# Nanobody swaps against a YCII-related domain-containing protein

The target is a YCII-related domain-containing protein from Tremellomycetes.

Target sequence: MPRFMVYAPDYPNVLEARMKVRPRHVERAKPDLAGGVNVYGGAFLPKAGSKAREAKLPEGAVNYAGSFMVYIFPTVDDVWARLKSDVFWTEGIWDKERVIVEELID

Starting nanobody, numbered sequentially along the chain: QVQLVESGGGLVQPGGRLRLSCAASGFTFRRADMQWYRQSPGTERELVAAIMSSGGFTDYGDSVKGRFTISRDNAKTTVYLEMNSLKPEDTATYYCSAWHFFNDYWGRGTQVTVSS

This is the structural model for those sequences.
Amino acid sequence: MPRFMVYAPDYPNVLEARMKVRPRHVERAKPDLAGGVNVYGGAFLPKAGSKAREAKLPEGAVNYAGSFMVYIFPTVDDVWARLKSDVFWTEGIWDKERVIVEELID
Amino acid sequence: QVQLVESGGGLVQPGGRLRLSCAASGFTFRRADMQWYRQSPGTERELVAAIMSSGGFTDYGDSVKGRFTISRDNAKTTVYLEMNSLKPEDTATYYCSAWHFFNDYWGRGTQVTVSS
């Protein structure tokens, strides 16, 4: 089964919206992890030294710049179907124009 | 080792109240999203409430919205579920869950029975 990397950067200024819908995103991700479909994943930080990285946030808050995942699916079209069904896609968190999907070498 | 230990379950009459606690250890609690799930025999496990790692963002299942309140105490590494106006339909095993980075941790559950 092919592995695919996904780089899904967020739109600017979506942190509050991302956190509002994150419970549904996490609920959807749990069966992918348990089923071995999602073999790596997480949020990533703004670039070091950037304005967004240096922004002062309330204690405990994290400023996210997007998501990174590694999926196992038969085809790249299956990966896109999974991405387009995610609340981060449907609620306008991930920048649809900048999402990248690439097949990984074994 | 990661541990999630639920407590506070029991038998209560309809309209009653309970407070569930989940004591967590073995991971960076303040960075984890915490959830309560429940399951009755013959049903799938369902989300009851979620509280995100920071910012105080919460979500609730439709059937408990307005009756249940999730909260967390990062100093005590504990998450709570305040359950009010309990109904027989709330009878289930309640599970604490933690989503921490790329890990999904589960407690053993505590029984809540709502019966007259």

Nothing here is measured; all structures and outcomes are computed predictions.

## The CDR loops

Round 1. Relative to the starting baseline, is the variant with D33N in CDR1 and S97F in CDR3 a tighter or looser binder?

Result: Much looser, by prediction, with no reliable pose. Binder Asp33 originally forms a salt bridge with target Arg22, and binder Ser97 hydrogen-bonds to target Lys30. Asparagine lacks the charge and phenylalanine the hydroxyl, so either could be responsible.

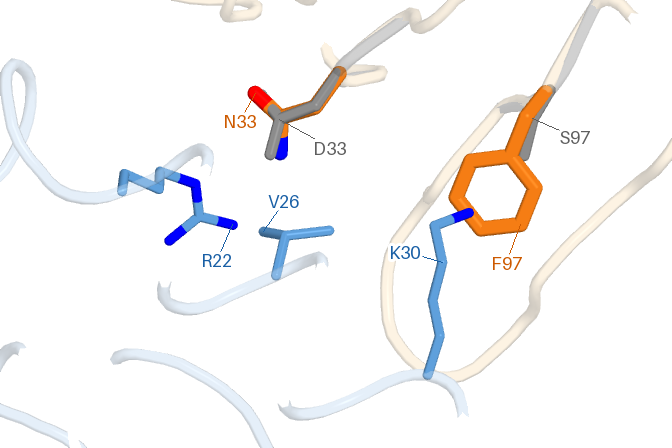
D33N and S97F overlaid on the baseline pose, with old side chains gray, new ones orange, and target Arg22, Val26 and Lys30 blue. Each close-up shows one of several predicted models, with close polar atoms joined by dashes; the text goes by what most predictions agree on, which may be fewer bonds.

Round 2. Does S54P in CDR2, with F102R and N103S in CDR3, reduce affinity?

Result: Yes, predicted affinity decreases, and the pose is uncertain. In the baseline, binder Ser54 meets target Ala61, while binder Phe102 covers target Leu33 and Asn38 through Gly41. Binder Asn103 only grazes that leucine. Arginine may suit this partly hydrophobic patch poorly, or proline may strain CDR2.

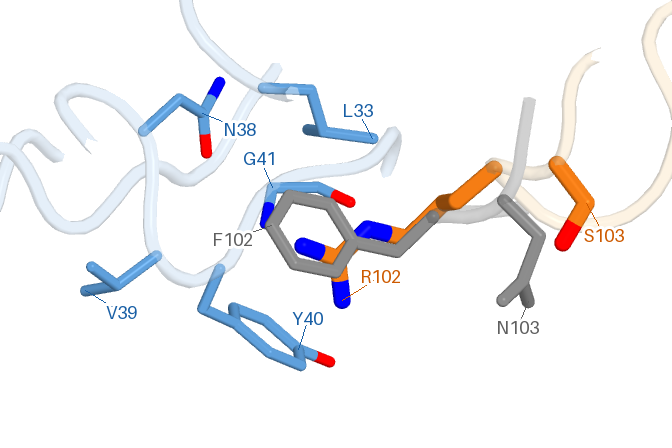
F102R and N103S beside target Leu33 and Asn38 through Gly41.

Round 3. How do A50P in CDR2 and F102V change binding?

Result: They sharply erode predicted binding, leaving no dependable pose. Binder Ala50 normally rests against target Pro23. Proline could distort the binder's strand there, while valine offers less surface than the ring it replaces.

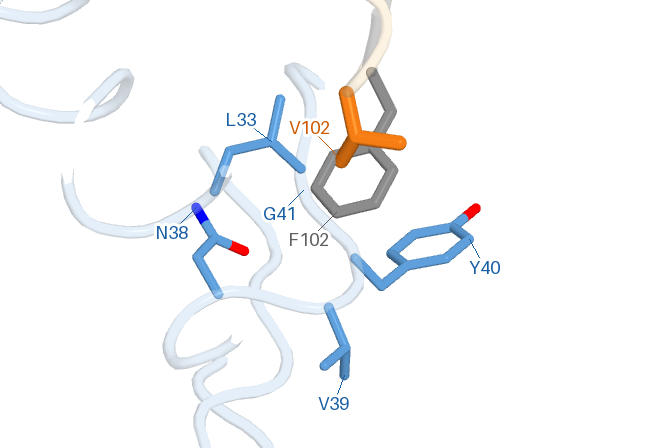
F102V beside target Leu33 and Asn38 through Gly41.

Round 4. Are R30M in CDR1, S54D and F102N expected to increase affinity?

Result: Yes, a large increase is expected, and this becomes the baseline. Where serine met target Ala61, binder Asp54 forms a salt bridge with target Arg22, hydrogen-bonds to target Tyr64 and nestles against target Met19 and Val62. Binder Asn102 keeps contact with target Leu33, trading broader packing for a hydrogen bond to the backbone of target Gly41. Binder position 30 has no lasting contact either way. The new polar bonds plausibly outweigh the lost packing, though no swap is tested alone.

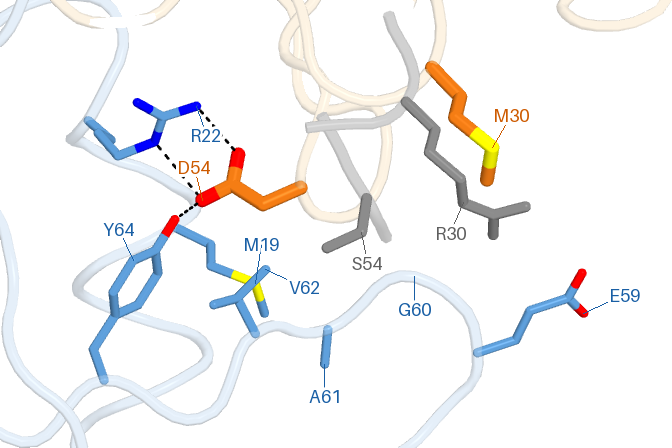
S54D and R30M, with target residues including Met19, Arg22, Val62 and Tyr64.

## CDR2 and the target's helix and loop

Round 5. What would you anticipate from F57Y in CDR2 and F101N in CDR3?

Result: A predicted improvement, and both swaps carry forward. Binder Tyr57 preserves the ring's packing against target Met19 and Lys20 and adds a hydrogen bond to target Glu16, a natural partner for a hydroxyl. Binder position 101 makes no stable contact before or after, but may contribute indirectly.

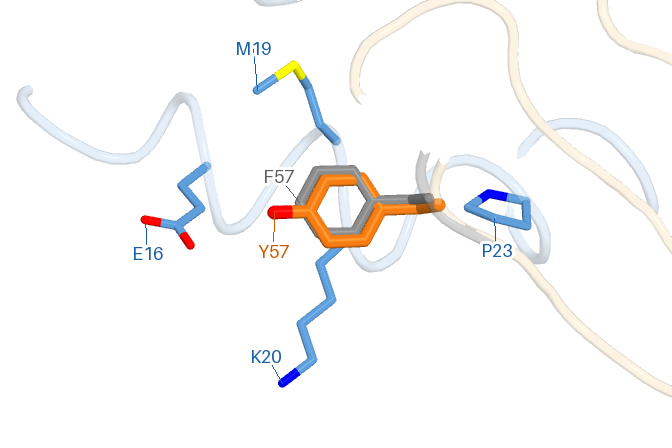
F57Y beside target Glu16, Met19, Lys20 and Pro23.

Round 6. Will the target be bound less tightly after the CDR2 swaps Y57V and T58S?

Result: Yes, far less tightly in the prediction. Binder Val57 loses tyrosine's hydrogen bond and packing and merely brushes target Pro23, as binder position 58 does with either side chain. Valine is probably too short to reach tyrosine's partners. Framework Tyr37 also loses its hydrogen bonds to target Glu27 and Lys30.

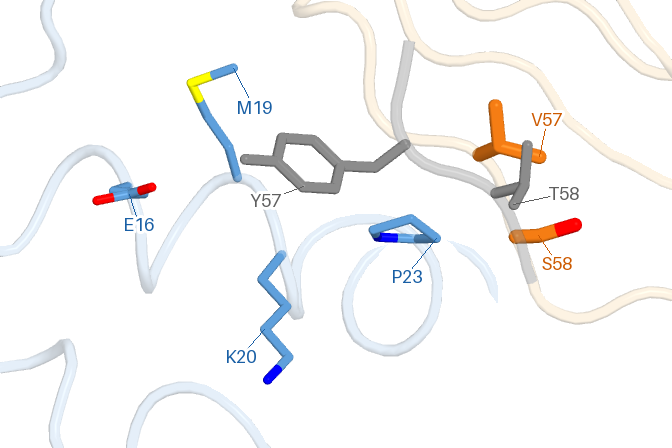
Y57V and T58S beside target Glu16, Met19, Lys20 and Pro23.

Round 7. Relative to the baseline, do M52Y and D59R in CDR2 make a tighter or looser binder?

Result: Looser, by prediction. Binder Met52 lies against target Arg22, Pro23 and Val26; tyrosine keeps only the proline and adds a hydrogen bond to target Glu27. Binder Arg59 trades aspartate's contact with that proline for a salt bridge to the same glutamate. Framework Tyr37 and Leu47 lose their hold on target Glu27, suggesting that the new bonds displace existing contacts.

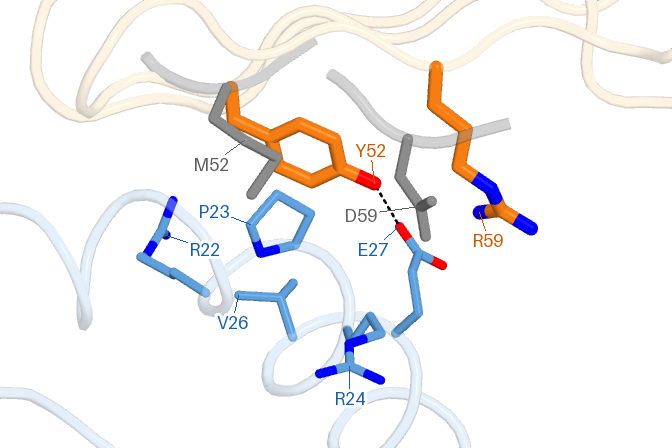
M52Y and D59R beside target Arg22, Pro23, Val26 and Glu27.

Round 8. Do S53D and G55Y in CDR2 reduce affinity?

Result: Yes, predicted affinity falls steeply. Binder position 53 goes from skimming target Arg22 to forming a salt bridge with it, but binder Asp54 loses its own bridge. Binder Tyr55 reaches target Leu15, Met19 and Ala61, giving up glycine's backbone hydrogen bond to target Gly60. Extra bulk and a competing charge may unseat the loop.

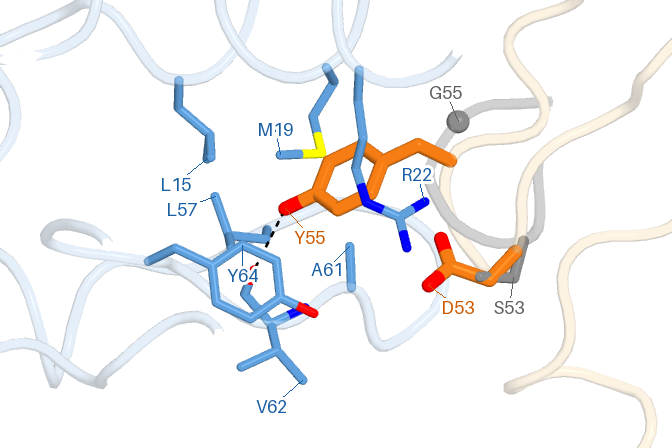
G55Y and S53D beside target Leu15, Met19, Arg22 and Ala61.

## CDR3 alongside the other loops

Round 9. Are D54E and N102F expected to increase affinity?

Result: No; a large decrease is expected. Binder Glu54 retains target Val62 and Tyr64 but loses target Met19 and the Arg22 salt bridge, suggesting that length matters as well as charge. Binder Phe102 recovers its broad packing but forfeits the hydrogen bond to target Gly41.

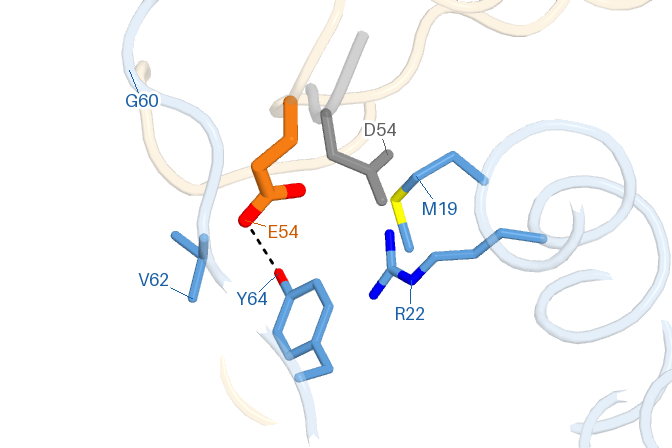
D54E beside target Met19, Arg22, Val62 and Tyr64.

Round 10. What would you anticipate from R31K in CDR1 and H100L in CDR3?

Result: An improvement in predicted binding, giving a new baseline. Neither position touches the target consistently before or after, so the contacts do not explain the gain.

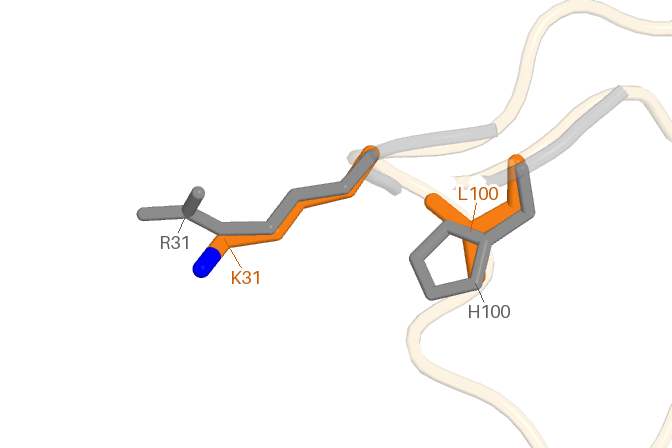
R31K and H100L, with no target residue near enough to draw.

Round 11. Will the target be bound less tightly after D59E and the CDR3 swap W99N?

Result: Yes, much less tightly, as modelled. Binder Trp99 spans target Val26, Lys30 and Leu33, whereas asparagine only skims the last two, probably leaving hydrophobic surface uncovered. Binder position 59 shifts from target Pro23 to Arg24, and binder Asp104 loses its salt bridge to target Lys30.

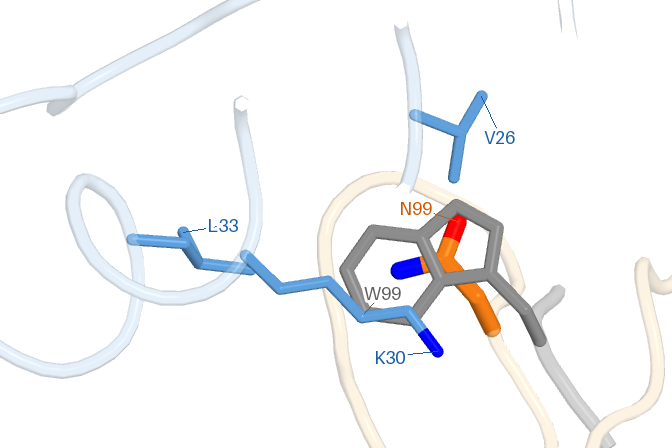
W99N beside target Val26, Lys30 and Leu33.

Round 12. Is the variant with Q35E in CDR1, D54K and N102I a tighter or looser binder than the baseline?

Result: Much looser, by prediction, with no settled pose. Binder Lys54 would put a positive charge near target Arg22, and isoleucine's side chain cannot replace asparagine's hydrogen bond to target Gly41. Binder Gln35 hydrogen-bonds to target Lys30; whether glutamate could substitute remains unclear.

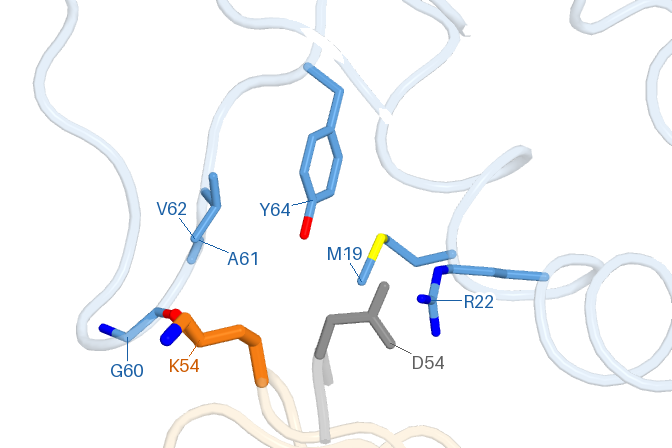
D54K beside target Met19, Arg22, Val62 and Tyr64.

## Around target Arg22 and along its helix

Round 13. Do D54Y, G55Y and W99Q reduce affinity?

Result: Yes, predicted affinity drops greatly, and the binder cannot be placed reliably. The swaps remove the charge facing target Arg22, the glycine bonded to target Gly60 and the ring covering target Val26 and Leu33. Two adjacent tyrosines may also crowd CDR2.

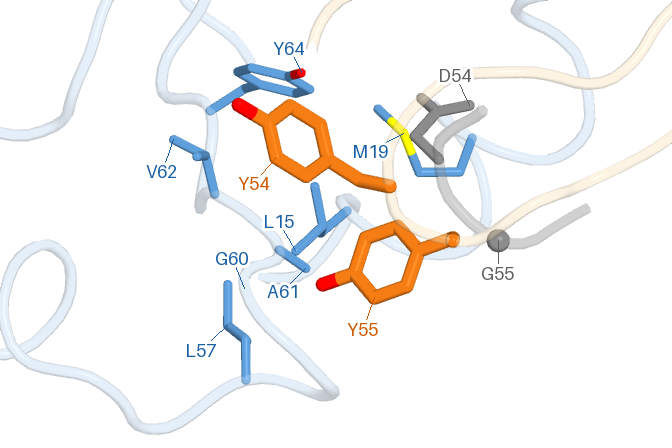
D54Y and G55Y beside target Leu15, Met19, Gly60 and Tyr64.

Round 14. How do D33N and D54T change binding?

Result: They severely erode predicted binding, and no trustworthy pose emerges. Both binder aspartates form salt bridges with target Arg22 in the baseline. Their replacements are polar but neutral, suggesting that hydrogen-bonding ability alone is insufficient here.

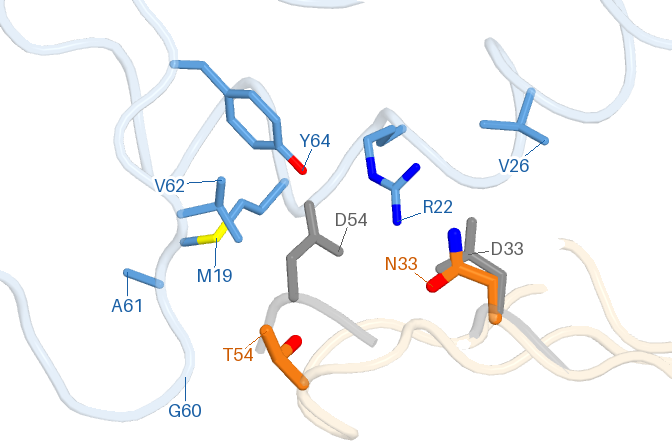
D54T and D33N overlaid on the baseline pose near target Arg22, Val26 and Tyr64.

Round 15. Are D33P, Y57M and N102D expected to increase affinity?

Result: No; a large decrease is expected, with the pose unresolved. Proline removes a charged partner of target Arg22, methionine lacks the hydroxyl for target Glu16, and aspartate lacks the amide that may donate the hydrogen bond to target Gly41. Any of these could contribute.

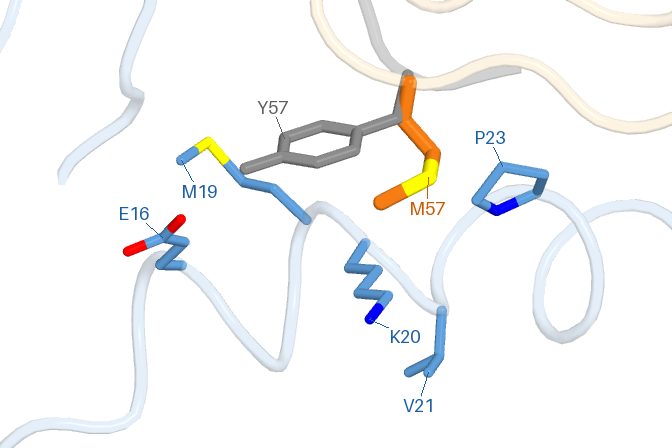
Y57M overlaid on the baseline pose near target Glu16, Met19 and Lys20.

Round 16. What would you anticipate from D54Y, T58V and the CDR3 swap D104E?

Result: A steep predicted decline. Binder Tyr54 leans on target Met19, Gly60 and Ala61 without aspartate's polar bonds, and binder Gly55 loses its backbone hydrogen bond. Binder Val58 drops a faint contact with target Pro23. Since binder Glu104 keeps the salt bridge to target Lys30, CDR2 seems the likelier cause.

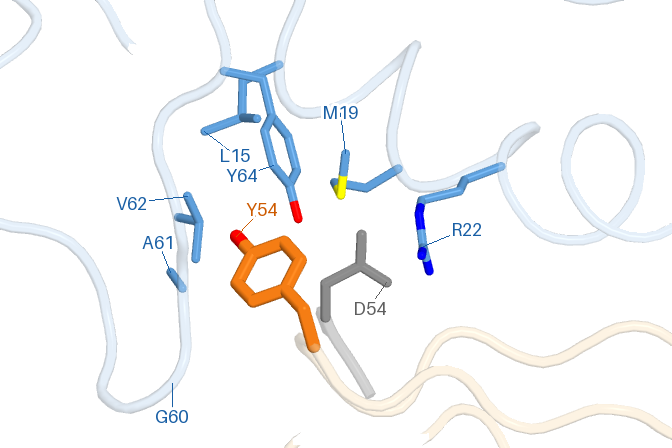
D54Y beside target Met19, Arg22, Gly60, Ala61 and Tyr64.

Round 17. Will the target be bound less tightly after D33G and D54P?

Result: Yes, far less tightly by prediction, with no convincing pose. As in round 14, target Arg22 loses both acidic partners. Flexible glycine and rigid proline may also reshape the binder's loops.

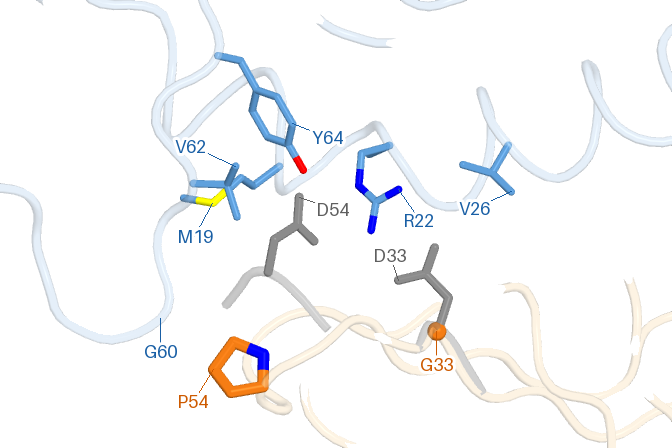
D54P and D33G overlaid on the baseline pose near target Arg22, Val26 and Tyr64.

Round 18. Relative to the baseline, do Y57E and D59T make a tighter or looser binder?

Result: Much looser, as computed. Binder Glu57 contacts target Lys20 and Pro23 but loses target Met19 and the hydrogen bond to target Glu16, which may repel it. Binder Thr59 rests against target Pro23 just as aspartate does.

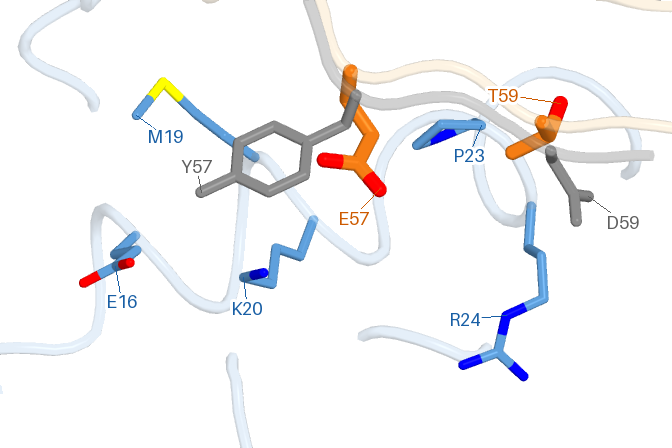
Y57E and D59T beside target Glu16, Met19, Lys20 and Pro23.

## The whole interface

The best design is the baseline from round 10, carrying R30M, R31K, S54D, F57Y, H100L, F101N and F102N. It is predicted to bind far better than the starting nanobody.

Final sequence: QVQLVESGGGLVQPGGRLRLSCAASGFTFMKADMQWYRQSPGTERELVAAIMSDGGYTDYGDSVKGRFTISRDNAKTTVYLEMNSLKPEDTATYYCSAWLNNNDYWGRGTQVTVSS

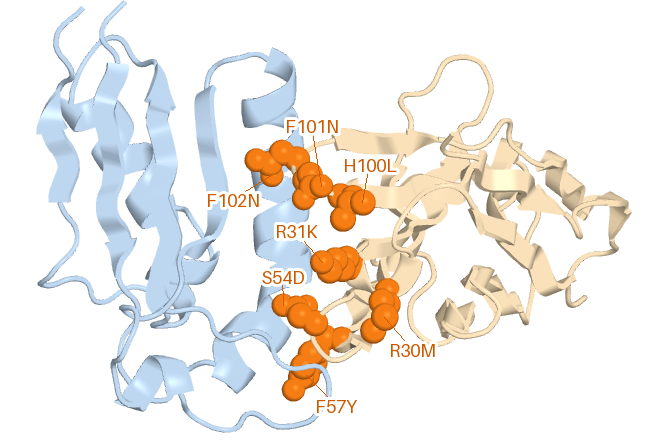
The final complex, with the target pale blue, the binder pale orange and side chains that differ from the start as orange spheres.

The predictions favor aspartates at binder positions 33 and 54, both paired with target Arg22, and glycine at 55 against the target's loop. Along the target's helix, they favor binder Tyr57 for its ring and hydroxyl, and binder Met52 and Trp99 for hydrophobic cover. Binder Gln35, Tyr37 and Asp104 supply polar partners for target Lys30, framework Tyr37 and Leu47 hold target Glu27, and binder Asn102 offers an amide to the backbone of target Gly41.

They disfavor neutralizing the two aspartates, lengthening or reversing the charge of binder Asp54, crowding the CDR2 turn, and giving up the rings at binder positions 57 and 99. Because every round combines swaps, these preferences are inferences. Weigh each new contact against those it displaces: here, an added salt bridge can accompany weaker predicted binding.